# Fitting a minibinder to a UPF0122 protein

An arginine stands at one edge of this binding site, a long, positively charged side chain beside a patch of mostly greasy helical surface. It belongs to our target, the UPF0122 protein DBY22_03915 from Bacillota. Every verdict on binding here comes from a prediction, so structures and outcomes alike are computed rather than measured.

The target sequence: MENSRFTRSMLLDFYGELLTDKQRECFDLHYNEDLSLAEIAEQLGVSRQGVWDNIRRAETAMEDIEAKTGLLRRFEENRRELESLLTRLEALTGMTQGEAQDAARAAAEEVRAIIARG

The starting minibinder, 82 residues long: SKESKKRRKKIIKEVFDRIKEIVEEKMKNLDKKGKKEAKKAIKKIDKKKKILDDDDDDEEEIDEILDYLIYGLLRLLEEILD

Predicted complex (target, then binder):
């Protein structure tokens, strides 16, 4: 069982800019929009084999990069840790007053800005 | 688009930086031949990153660098990490 694999949608969201426009389009239509290879081929005006080749190349590229680098895994782990910290800071804001509350609110705002940067 | 190109460059640089980090971590445990190959990989990474740092955004150059990453460097890493 390979439990560390990310969904294809997560890979596309993170690595999608590395794909060619055609690769990204074929991949998205197949896995996120549930179109068959024949439907994609008709929509894009290409052969069914061409659609499959684009999807296979996109999947292989994204999976190879992630398997060797773990960048998406690192990004997701960091994001989860920041979101947990934000939740704790927001709770602290609700449990405190005055200068302590102001400090917790300011820290939460800083964490929120970091998360927004991605 | 111009914004899309910037995002492409950013993610390519992050992947190169991570690969460089991995290579540097593994280099201490490689034999002399493996260290030589690792140094070549690092030099290639640094050179490609310099091209991406240029404000020239020739999309053909970016595509060539991406081809090197996907089809050259990842394969070489498999050999170094084994």

That arginine is the target's R74. The binder's first helix runs past it and reaches target residues F14, E17, L18, T69 and L71, while its third helix meets L18, D64, I65 and K68. Each mutant is made from the running best and compared with it.

## The two contact helices

What does V15L/E21D do to the binder's first helix? It scores far below the starting design, and the model cannot place it reliably. Binder V15 originally rests on target I65, and binder E21 forms a salt bridge with target R74. Leucine adds bulk and aspartate shortens the acid's reach, so either could be responsible.

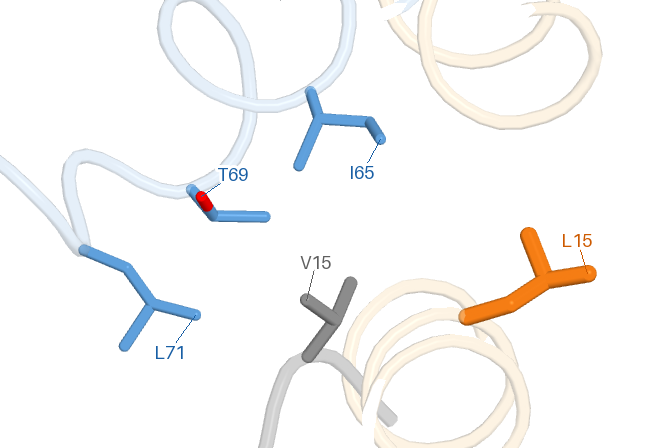
V15L overlaid on the earlier pose near target I65, T69 and L71, with the old side chain gray, the new one orange and target residues blue. These views use one predicted model apiece and draw its polar contacts as dashes; the text goes by what most predictions agree on, which may be fewer bonds.

How does R7K fare in the same helix? It scores about level with the start, which remains the running best. The lysine lies against target E17, which the arginine only grazes. Binder R8 gains a hydrogen bond to the target's L18 backbone, while binder R18 stops packing against R74, so the changes may cancel.

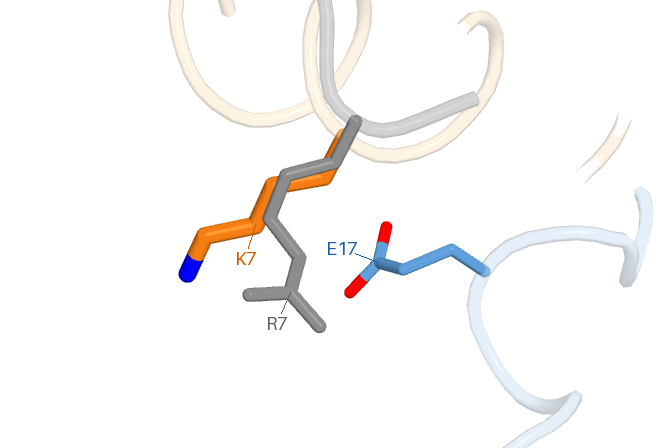
R7K beside target E17.

What about E78R, in the third helix? It is computed to be strongly unfavorable, with no dependable binding pose. Binder E78 only brushes target K68, but turning an acid into a base near that lysine plausibly introduces repulsion.

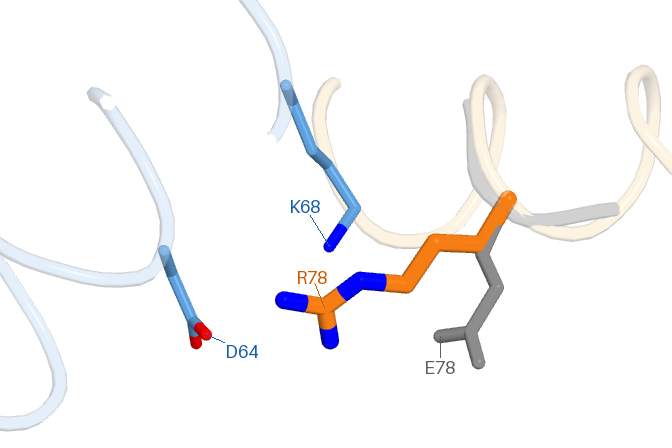
R7-independent view of E78R overlaid on the earlier pose near target D64 and K68.

And if both positions change, as R7Y/E78P? This mutant underperforms in silico. The tyrosine leans on target E17 and hydrogen-bonds to the backbone of target F14, while the proline makes no lasting contact. Proline tends to disrupt helices and may outweigh those gains, though the mutations are not tested separately.

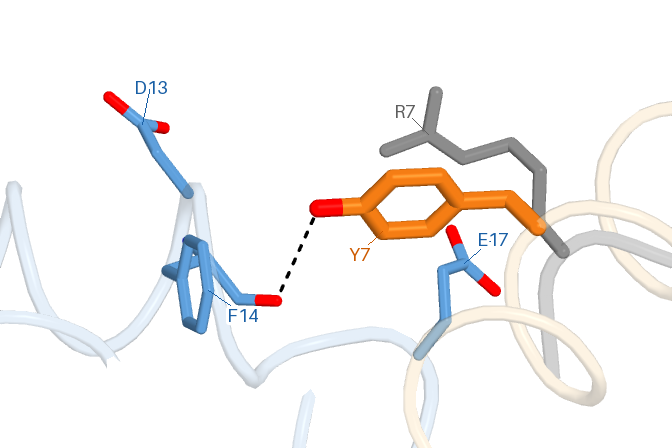
R7Y with target D13, F14 and E17.

## Around the target's T69

Is I22F a match for this surface? By the model, it is far less likely to bind, and its placement is uncertain. Binder I22 sits against target T69, where a rigid aromatic ring may need more room than the branched isoleucine.

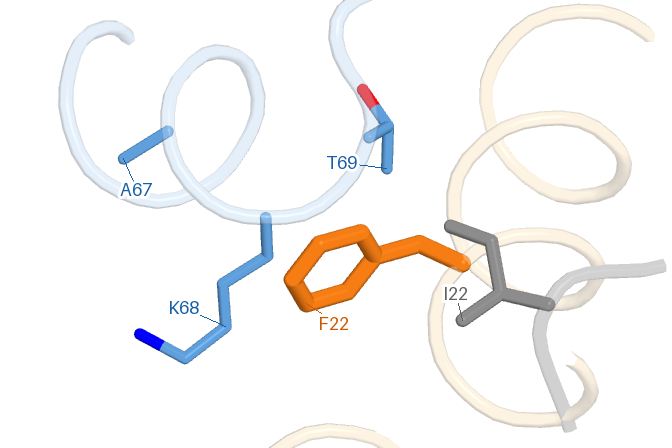
I22F overlaid on the earlier pose near target A67, K68 and T69.

What comes of R8V/R18W? The pair is expected to reduce affinity sharply, and no convincing complex emerges. Binder R8 ordinarily lies along target E17 and hydrogen-bonds to its backbone. Binder R18 does likewise at target T69 and also packs against L71 and R74, despite sharing the latter's charge. Arginine offers a long, flexible stem with a hydrogen-bonding tip, which neither replacement reproduces.

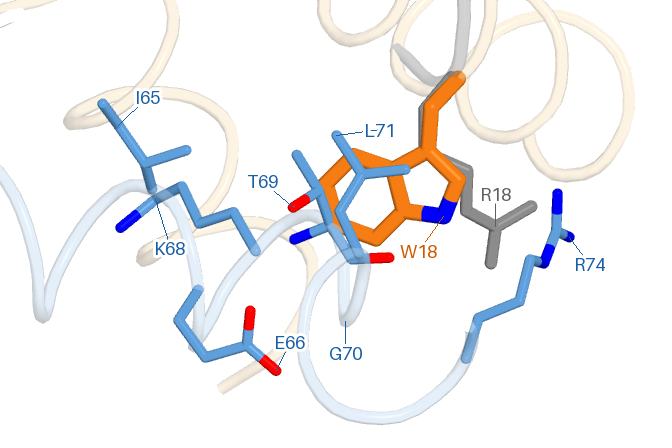
R18W overlaid on the earlier pose among target I65, E66, K68, T69, G70, L71 and R74.

Where does R18S/E78T land? It scores far below the start, again without a trustworthy pose. Serine is probably too short to cover target T69, L71 and R74 as binder R18 does, but threonine also removes the acid near target K68, so the blame is unresolved.

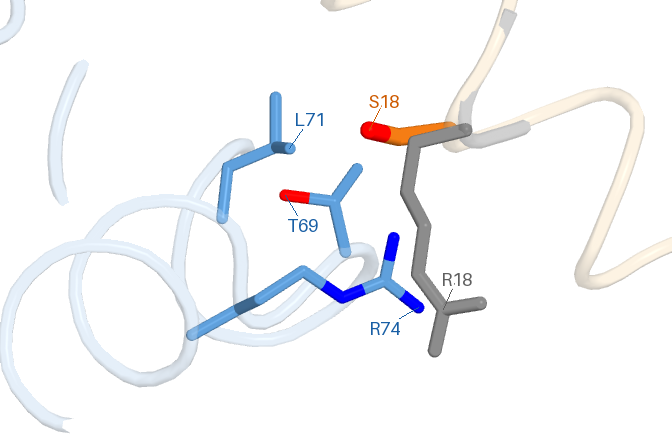
R18S overlaid on the earlier pose near target T69, L71 and R74.

## The hydrophobic patch and its rim

How does the model judge I11Q/I70F? This mutant outperforms the start in silico and becomes the running best. Binder I11 rests on target F14 and L18, whereas glutamine hydrogen-bonds to the backbones of F14 and E17 and touches Y15, E17 and L18. At binder position 70, isoleucine scarcely reaches target A61, but phenylalanine packs against both A61 and I65.

Binder R7 also gains a salt bridge to E17, while binder V15 and L74 lose contact with I65. An amide at the rim and a ring on the greasy patch both make chemical sense, but neither can be credited alone.

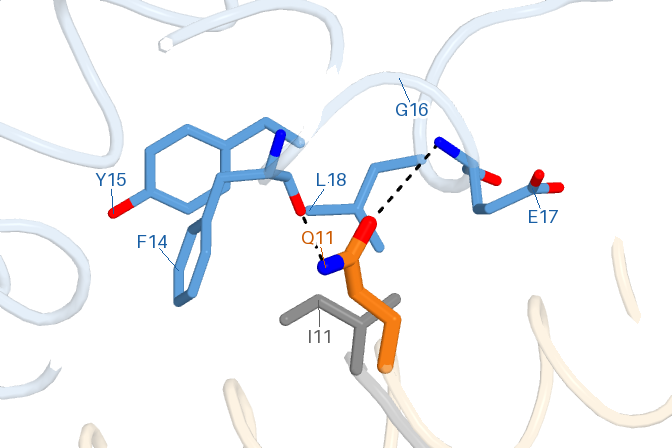
I11Q with target F14, Y15, G16, E17 and L18.

What happens when R8K is added? It is computed to be highly unfavorable, leaving the pose in doubt. Binder R8 packs on target E17 and hydrogen-bonds to its backbone. Lysine keeps the charge with fewer hydrogen-bond donors, a difference that may matter in this particular design.

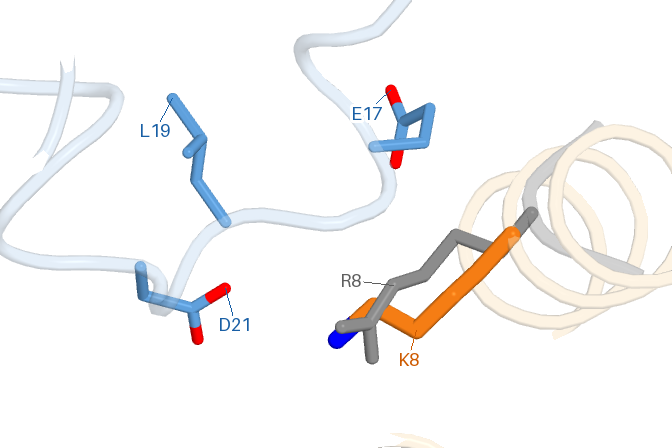
R8K with target E17, L19 and D21.

How about E14I, further along the first helix? It is expected to enhance affinity and is carried forward into the running best. Binder E14 hardly meets target L71, while isoleucine settles against it. Giving that leucine a nonpolar neighbor in place of a charge likely explains the gain, even though binder Q11 loses its contacts with target Y15 and E17.

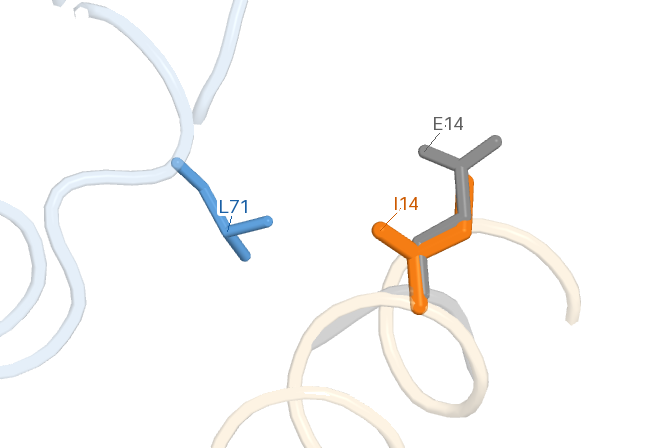
E14I beside target L71.

## From the target's R74 across to L18

What is the effect of E21N? The mutant scores far below the running best and cannot be positioned with confidence. Neutral, shorter asparagine cannot reproduce binder E21's salt bridge to target R74. Taken with the earlier aspartate mutant, this suggests that charge matters and that reach may too.

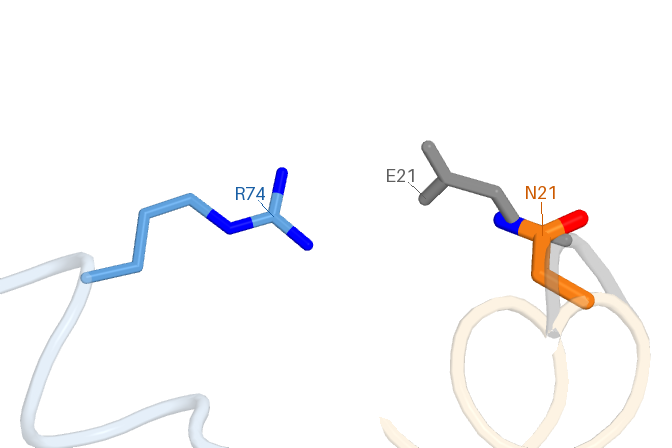
E21N near target R74.

What does L66S/L74I bring to the third helix? By the model, it makes binding much less likely. Binder position 66 trades packing on target L18 for a hydrogen bond to its backbone, and I74 keeps the leucine's contact with target K68 while adding I65.

Binder D63, L69 and F70 pick up target T20, L18 and L19 respectively, but binder L77 and L81 come away from K68. The helix seems to shift, and its new contacts may not repay the lost hydrophobic packing.

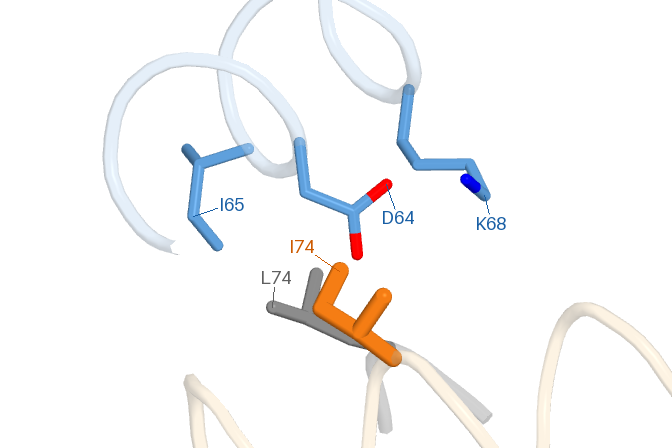
L74I with target D64, I65 and K68.

How does R18S/F70L compare? It underperforms badly in silico, with no reliable pose. Binder R18's hold on target T69, L71 and R74 is given up along with the F70 ring, which spans target L18, A61 and I65. Both side chains shrink, and either could leave a gap.

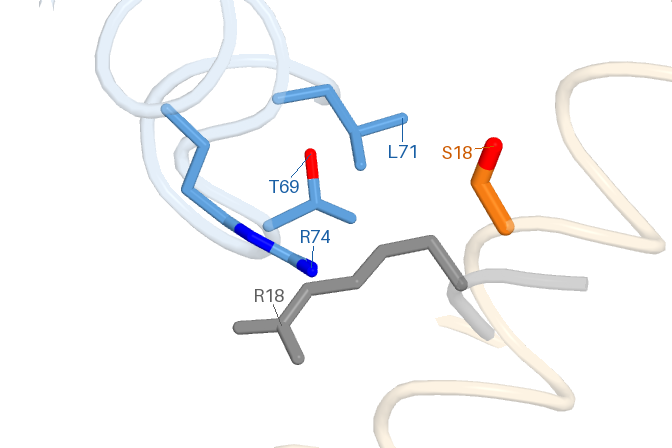
R18S overlaid on the earlier pose beside target T69, L71 and R74.

And R18Y/L66V? This pair is expected to reduce affinity greatly. Tyrosine still lies against target L71 and R74 but loses the arginine's packing and hydrogen bond at T69. Valine only skims target L18, where leucine fits against it. Binder I14 and L81 also lose target L71 and K68, and these losses apparently outweigh new contacts from binder R8, Q11 and I22.

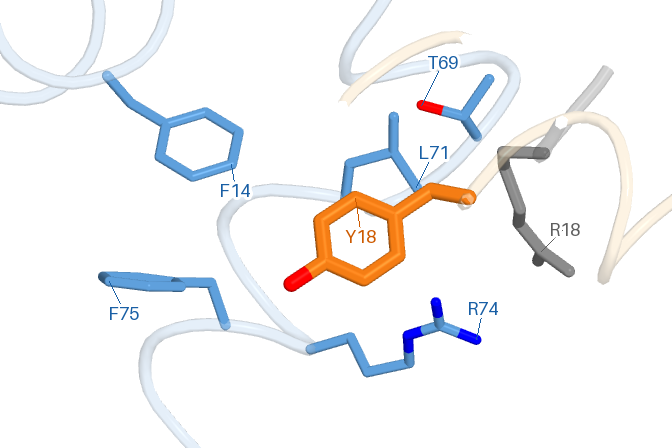
R18Y with target F14, T69, L71, R74 and F75.

## The charged residues E17 and K68 of the target

What follows from R8K/K40E? It scores above the running best and replaces it. Binder K8 still lies on target E17 but lacks the arginine's hydrogen bonds to the E17 and L19 backbones. Position 40, in the binder's second helix, has no persistent target contact before or after.

The contacts do not explain the gain. R8K alone was strongly unfavorable earlier, so its effect seems to depend on context, which now includes both E14I and K40E.

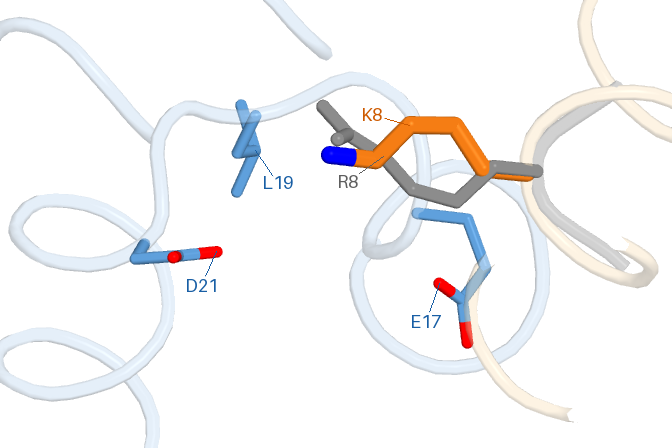
R8K beside target E17, L19 and D21.

What does E78D change? It is computed to be roughly neutral and is not kept. Binder E78 packs against target K68, while aspartate forms a salt bridge with it, and binder L74 gains a backbone hydrogen bond to the same lysine. The aspartate also sits close to the target's acidic D64, so repulsion may offset the attraction.

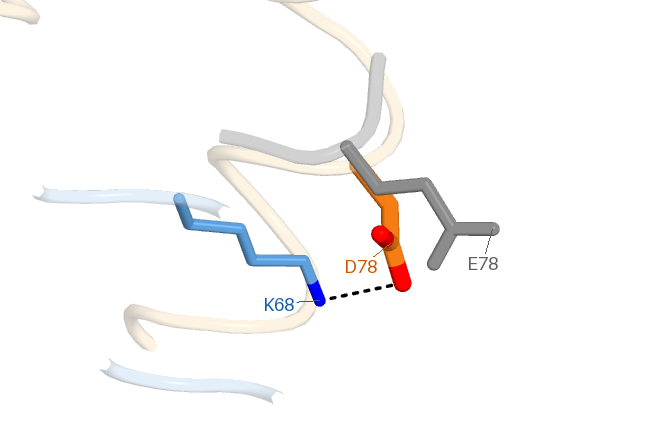
E78D beside target K68.

## The whole interface

The overall best design carries R8K/I11Q/E14I/K40E/I70F. It scores far above the start, and its predicted interface is confident.

Its sequence: SKESKKRKKKQIKIVFDRIKEIVEEKMKNLDKKGKKEAKEAIKKIDKKKKILDDDDDDEEEIDEILDYLFYGLLRLLEEILD

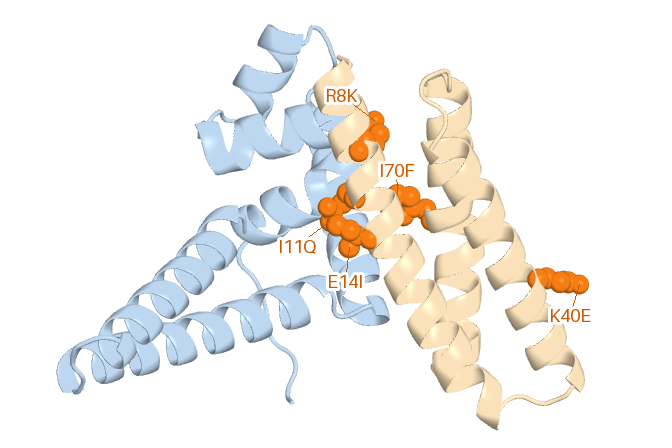
The final complex, with the target pale blue, the binder pale orange and side chains that differ from the start shown as orange spheres.

The predictions favor a hydrophobic center. Binder L66 covers target L18, F70 spans L18, A61 and I65, and L74 meets I65 and K68, with L77 and L81 also lying against that lysine. Binder I14 and V15 cover target L71. Mutants that shrink position 66 or 70 score poorly, though each carries a second mutation.

Around that center, the model prefers long polar side chains. Binder Q11 hydrogen-bonds to the target's F14 backbone, R18 to the T69 backbone, and E21 pairs with target R74. Every mutant replacing R18 or E21 scores far lower, although only E21N is tested alone. Near target E17, either arginine or lysine suits binder position 7, while the choice at position 8 depends on the rest of the design.

Near target K68, the predictions favor an acid of either length at binder position 78. They argue against arginine there, perhaps proline too, and against a phenylalanine at binder position 22 beside the target's T69.